Q: What chemical problem does this site on the DUF2294 domain-containing protein from the Terrabacteria group pose for a nanobody?

A: The surface is mostly helical and mixes greasy side chains with polar and charged ones. A binder has to cover the greasy parts without leaving polar groups buried and unpaired. All structures and binding effects here are a model's best guesses, not measurements.

Q: The target sequence is: MSKISIATEQLEKILSPKIKSIYKKQLEHQLSNISYRLFERTLVVILEGTVTPPEQLLKQSNCQQLAEQVRRAIDRIIQPQIKTTIEEAMNVKVIDFLSDTTIDTNRTAAIAIFEFHPKTDSDEK

The starting nanobody, our first parent, is: QVQLVESGGGLVQAGGSLRLSCAASGRISGLIAMGWFRQAPGKERDIVAAIILEDGSTYYADSVKGRFTISRDNAKNTVYLQMNSLKPEDTAVYYCNALSPGSRASPGGISWGQGTQVTVSS

Backbone model:
Amino acid sequence: MSKISIATEQLEKILSPKIKSIYKKQLEHQLSNISYRLFERTLVVILEGTVTPPEQLLKQSNCQQLAEQVRRAIDRIIQPQIKTTIEEAMNVKVIDFLSDTTIDTNRTAAIAIFEFHPKTDSDEK
Amino acid sequence: QVQLVESGGGLVQAGGSLRLSCAASGRISGLIAMGWFRQAPGKERDIVAAIILEDGSTYYADSVKGRFTISRDNAKNTVYLQMNSLKPEDTAVYYCNALSPGSRASPGGISWGQGTQVTVSS
């Protein structure tokens, strides 16, 4: 049974500025919201507003396959940086990082699975 | 802002070949893809081909697969469209485009060239 959790507000303070900075630096793009859920060895991150204006225009122009190719390229650039940011900011090792983006709803979901339960100030010790 | 300069259009007989080029300059940091659209008289602007700058992967409309090839100069921000086995239905204005996150000068995140006419006679 997990003996640890990080309060959602601490995750927001630790991670959100860093993740927003990745999007700003790499794409000049601003996210609308980031939500977190931590349970056991799993961190779920929901990023709202990750689809860029060119992707939206391609979708509107019936260029769905190209919009998806562009999204995959963006995700290959961004997702490793999100993973590294989580590892460094939370002092954890991420053994699995899974993510995907739904262009239609402008949302990215990422799941980070840790090698061990992350330790927090709220631990019983 | 990204500026795009196209060249290489012209008149050619069916079965012939043309090579279009498009040079990108200006604020090219953050470009995701470059490509070509075309617009025939009375029709909407349609995708022809694109190349993803991060990994070099390509996209082609079904109507041009096997006949057109998009490529990129590794040392330059220039893309080329080699058009072989041209047909009269390929007649259109061909527009180079670049996909970026967006800017005040390029609303919607797509920059366009001014276009180059390709005319294929029977």
């Amino acid at each position: 049974m997990s003996k640890i959790s990080i309060a959602t507000e601490q995750l927001e303070k630790i991670l959100s500025p860093k993740i927003k900075s990745i999007y700003k630096k790499q794409l000049e793009h601003q996210l609308s919201n980031i939500s977190y859920r931590l349970f056991e060895r799993t961190l779920v991150v929901i990023l709202e507003g990750t689809v860029t204006p060119p992707e939206q225009l391609l979708k509107q122009s019936n260029c769905q396959q190209l919009a998806e190719q562009v999204r995959r390229a963006i995700d290959r650039i961004i997702q490793p940086q999100i993973k590294t940011t989580i590892e460094e900011a939370m002092n954890v090792k991420v053994i699995d990082f899974l993510s995907d983006t739904t262009i239609d709803t402008n949302r990215t979901a990422a799941i980070a699975i840790f090698e061990f339960h992350p330790k927090t100030d709220s631990d019983e010790k | 802002q990204v500026q795009l300069v196209e060249s290489g259009g012209g008149l050619v007989q069916a079965g012939g070949s043309l090579r279009l080029s498009c040079a990108a300059s200006g604020r090219i940091s953050g470009l995701i893809a470059m490509g070509w659209f075309r617009q025939a008289p009375g029709k909407e602007r349609d995708i022809v081909a694109a190349i993803i700058l991060e990994d070099g992967s390509t996209y082609y409309a079904d109507s041009v697969k096997g006949r057109f090839t998009i490529s990129r100069d590794n040392a330059k921000n220039t893309v080329y469209l080699q058009m072989n086995s041209l047909k009269p239905e390929d007649t259109a204005v061909y527009y180079c485009n670049a996909l970026s996150p967006g800017s005040r000068a390029s609303p919607g995140g797509i920059s366009w060239g001014q276009g180059t006419q390709v005319t294929v006679s029977s």

Numbering runs sequentially along each chain, with no antibody scheme, and every mutation is on the binder. What is the net effect of D55S on binding?

A: A predicted net loss. This removes a negative charge from CDR2, but neither version is placed reliably on the target, so no contact accounts for it.

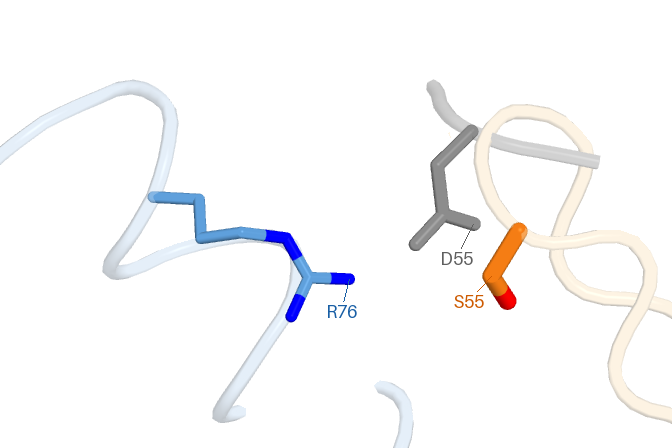
D55S near target R76, with the old side chain gray, the new one orange and target residues blue. The close-ups each come from a single predicted structure, whose polar contacts are dashed; the discussion ignores those that don't recur across predictions.

Q: What's I52V likely to do to binding?

A: Likely diminish it. Valine trims one carbon from this CDR2 side chain. Both poses are uncertain, which leaves the cause open.

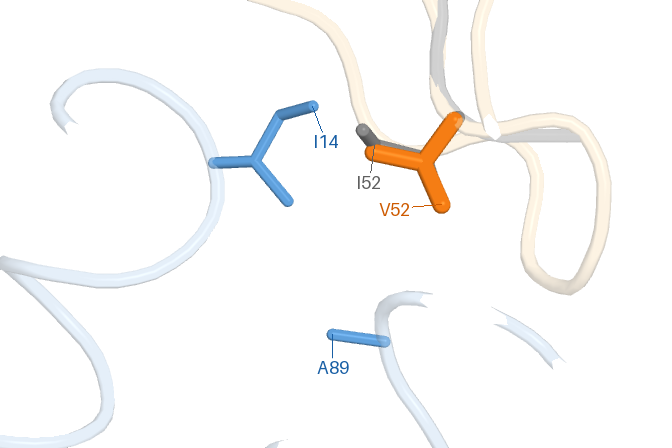
I52V with target I14 and A89, the old binder laid onto the new pose.

Q: True or false: I32R makes the nanobody a weaker binder.

A: True, it is predicted to be weaker. A greasy CDR1 residue becomes long and charged, though there is no dependable picture of what either touches.

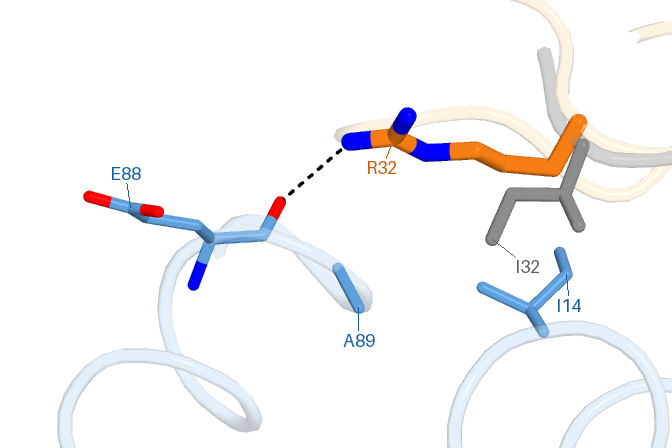
I32R with target I14, E88 and A89, the old binder laid onto the new pose.

Q: How does I52T fare against the parent?

A: It fares worse in the prediction. Threonine keeps isoleucine's branching but is smaller and more polar. Again, the placement is too doubtful to explain the result.

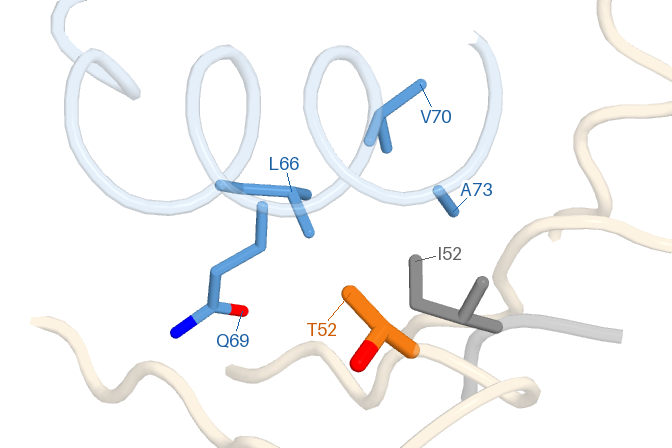
I52T with target L66, Q69, V70 and A73.

Q: Is A50V likely to hurt the interaction?

A: Yes, it likely does. Valine adds bulk at the start of CDR2, but whether that bulk meets the target is unclear. The starting design remains the parent.

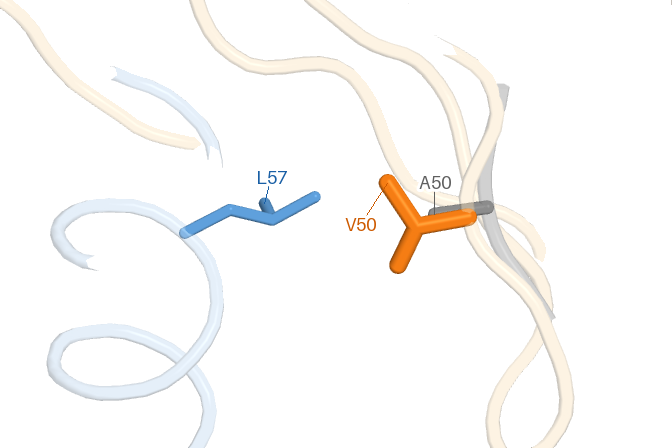
A50V with target L57, the old binder laid onto the new pose.

Q: Is S103A going to bind the target worse?

A: No, it is predicted to bind far better, and it becomes the parent. The complex now has a credible pose, in which A103 in CDR3 just grazes target E28. So light a touch hardly explains the gain; losing the hydroxyl may instead favor a loop shape that fits.

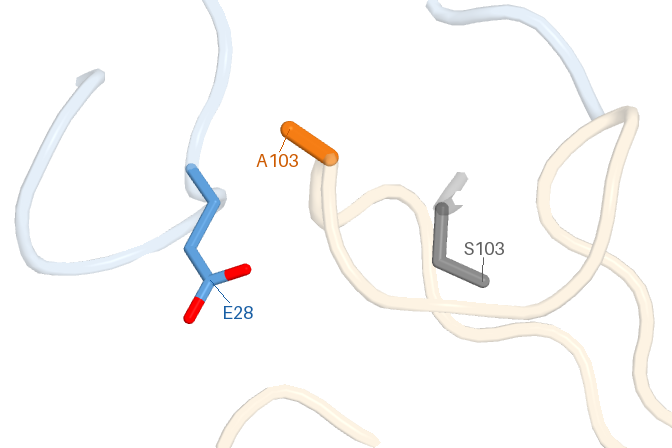
S103A beside target E28.

Q: What is the net effect of Y59R on this new parent?

A: A large predicted loss. Y59 in CDR2 lies against target Q65 and L66, whereas the arginine variant has no trustworthy pose. A broad aromatic ring probably covers that leucine better than a flexible, charged chain can.

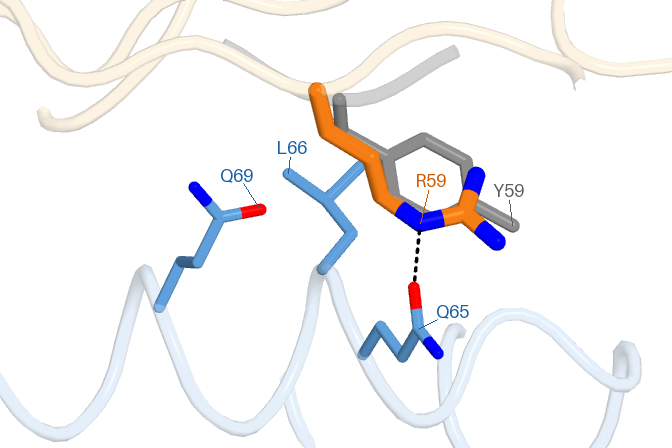
Y59R with target Q65, L66 and Q69.

Q: What's I52Y likely to do?

A: Likely diminish binding sharply. I52 nestles against target Q69 and V70, and with tyrosine the docking becomes uncertain. Smaller valine and threonine also lose on the starting design, so the position seems to want isoleucine's particular size and greasiness.

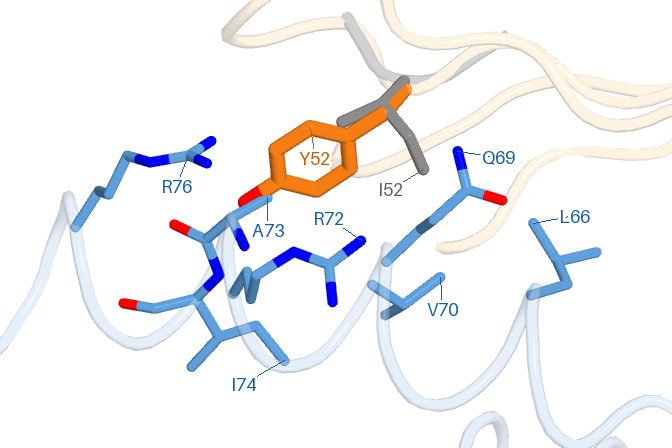
I52Y laid onto the earlier pose, with target residues including Q69, V70 and A73.

Q: True or false: P101I weakens binding.

A: True, and by a wide predicted margin. P101 in CDR3 touches target L27, T52 and P54, while isoleucine keeps only L27. Proline's compact ring presumably both fits this spot and holds the loop in shape, which a greasier side chain cannot make up for.

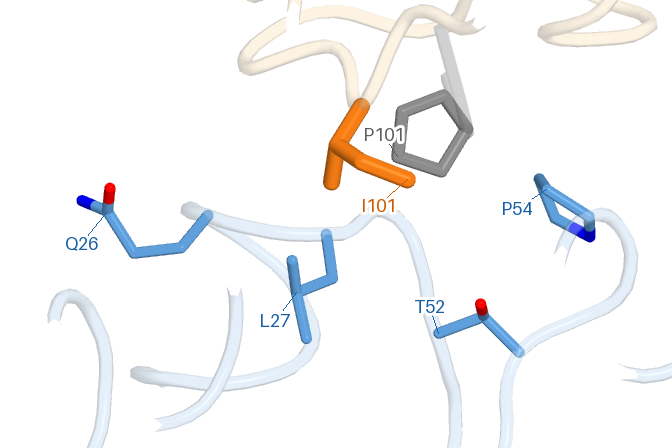
P101I with target Q26, L27, T52 and P54, the old binder laid onto the new pose.

Q: How does A50R compare with the parent?

A: It is predicted to fare far worse. A50 sits against target L66, and the arginine variant cannot be placed with confidence. Taken with the earlier loss from valine, this suggests room for little more than a methyl group.

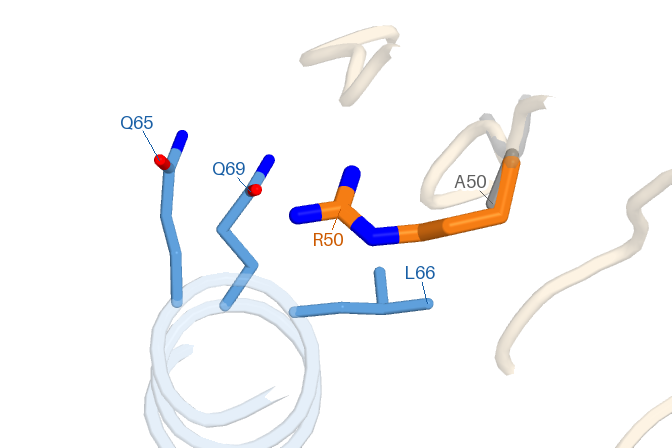
A50R laid onto the earlier pose, with target Q65, L66 and Q69.

Q: Is D55E likely to hurt the interaction?

A: Yes, it likely hurts a great deal. D55 forms a salt bridge with target R76, and with glutamate the whole pose falls into doubt. The charge is unchanged, so reach or flexibility is the probable issue.

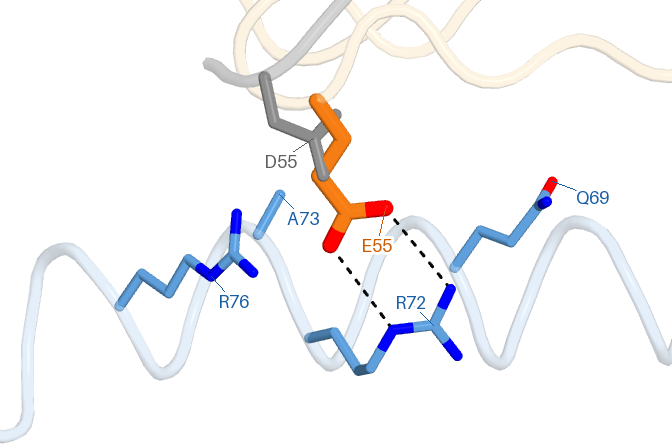
D55E with target Q69, R72, A73 and R76.

Q: Is E54D going to bind worse?

A: No, the prediction is better, and the mutation joins S103A in the parent. E54 in CDR2 both leans on target R76 and forms a salt bridge with it; D54 keeps just the bridge. The shorter acid may hold that charge pair with less flexibility to give up.

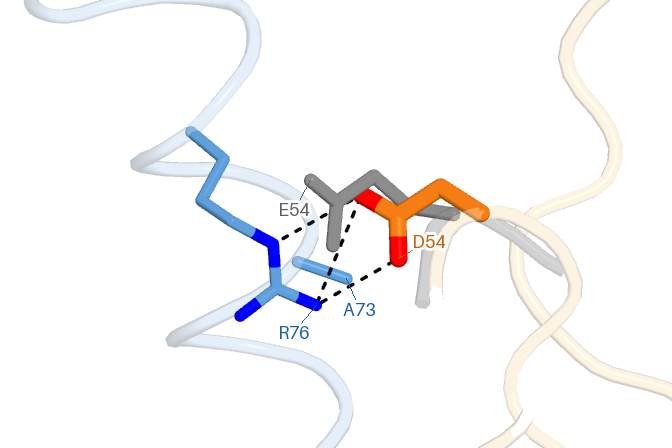
E54D with target A73 and R76.

Q: What is the net effect of D54H?

A: A large loss in predicted binding. The aspartate pairs with target R76, while the histidine variant finds no convincing pose. Histidine is bulkier and mostly neutral, so it probably cannot satisfy the arginine as either acid does.

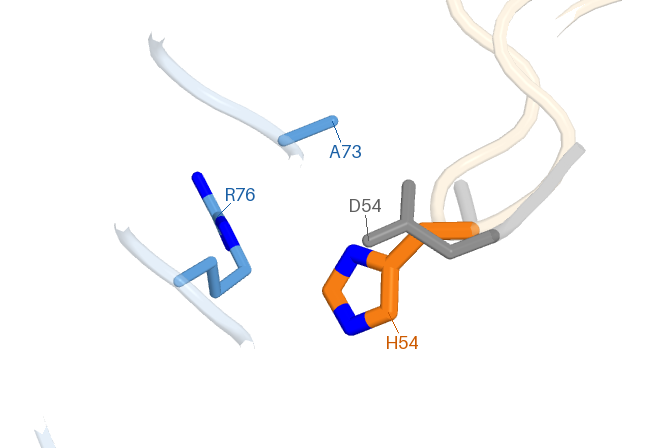
D54H with target A73 and R76.

Q: What's G102K likely to do to binding?

A: Likely enhance it, and it is carried forward. G102 in CDR3 only brushes target L27 and E28, whereas lysine rests against both. Binder R104 also gains a backbone hydrogen bond to E28. The lysine makes no salt bridge, so the benefit plausibly comes from added contact and a better seated loop.

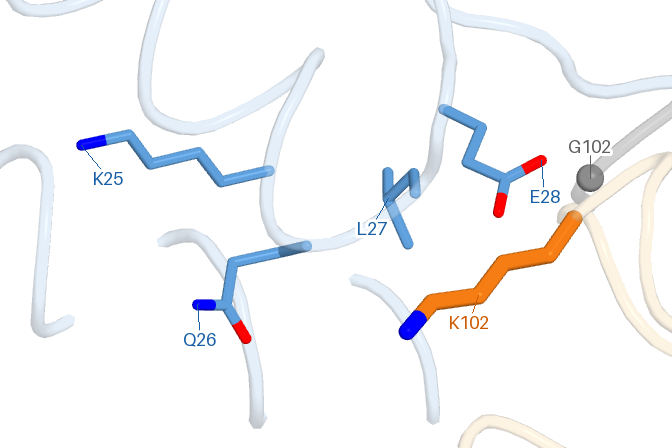
G102K with target K25, Q26, L27 and E28.

Q: True or false: D55W makes it a weaker binder.

A: True, it is expected to be much weaker. D55 lies against target R76 and forms a salt bridge with it. Tryptophan spreads over target R72, A73 and R76 but gives up the bridge, and the extra surface apparently does not compensate. With serine and glutamate also losing, both charge and short length seem to matter.

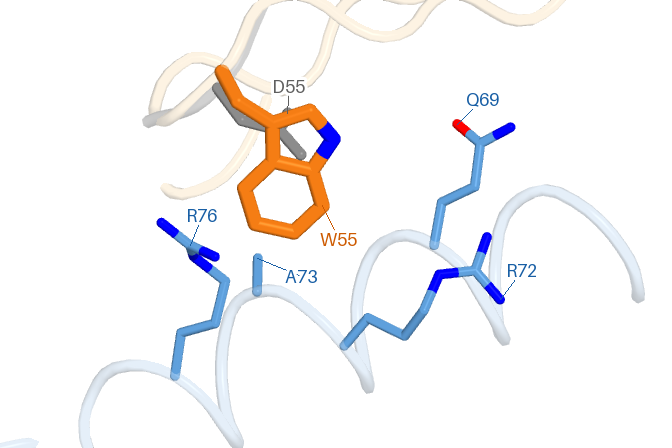
D55W with target Q69, R72, A73 and R76.

Q: Which design is best overall?

A: The one carrying E54D+G102K+S103A. It is predicted to bind far better than the start, with a confidently modelled interface. Its sequence is: QVQLVESGGGLVQAGGSLRLSCAASGRISGLIAMGWFRQAPGKERDIVAAIILDDGSTYYADSVKGRFTISRDNAKNTVYLQMNSLKPEDTAVYYCNALSPKARASPGGISWGQGTQVTVSS

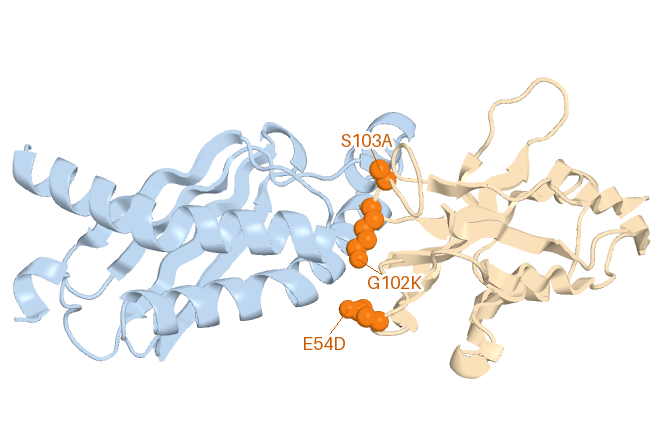
The whole final complex, with the target pale blue, the binder pale orange and the side chains that differ from the start as orange spheres.

Q: What does this target want from a binder?

A: The predictions favor a closely fitted greasy center with polar anchors on either side. Along the target helix bearing Q65, L66, Q69 and V70, they favor a tiny residue at binder position 50, isoleucine at 52 and an aromatic ring at 59. Binder I32 adds cover over target V70 and I74, and binder T58 makes a backbone hydrogen bond with target Q69.

On one side, target R76 is best met by short acids at binder positions 54 and 55. On the other, near target L27 and E28, CDR3 does best with proline at 101, lysine at 102 and alanine at 103. Binder A103 and R104 make backbone hydrogen bonds with E28, and R104 adds a salt bridge. Binder I47, L99 and I110 contact target C63, P54 with L58, and L57 respectively, though no trial tests them.

The predictions disfavor arginine on the greasy patch, extra bulk at 50, resizing 52, replacing the proline, and lengthening or neutralizing the acids that face R76.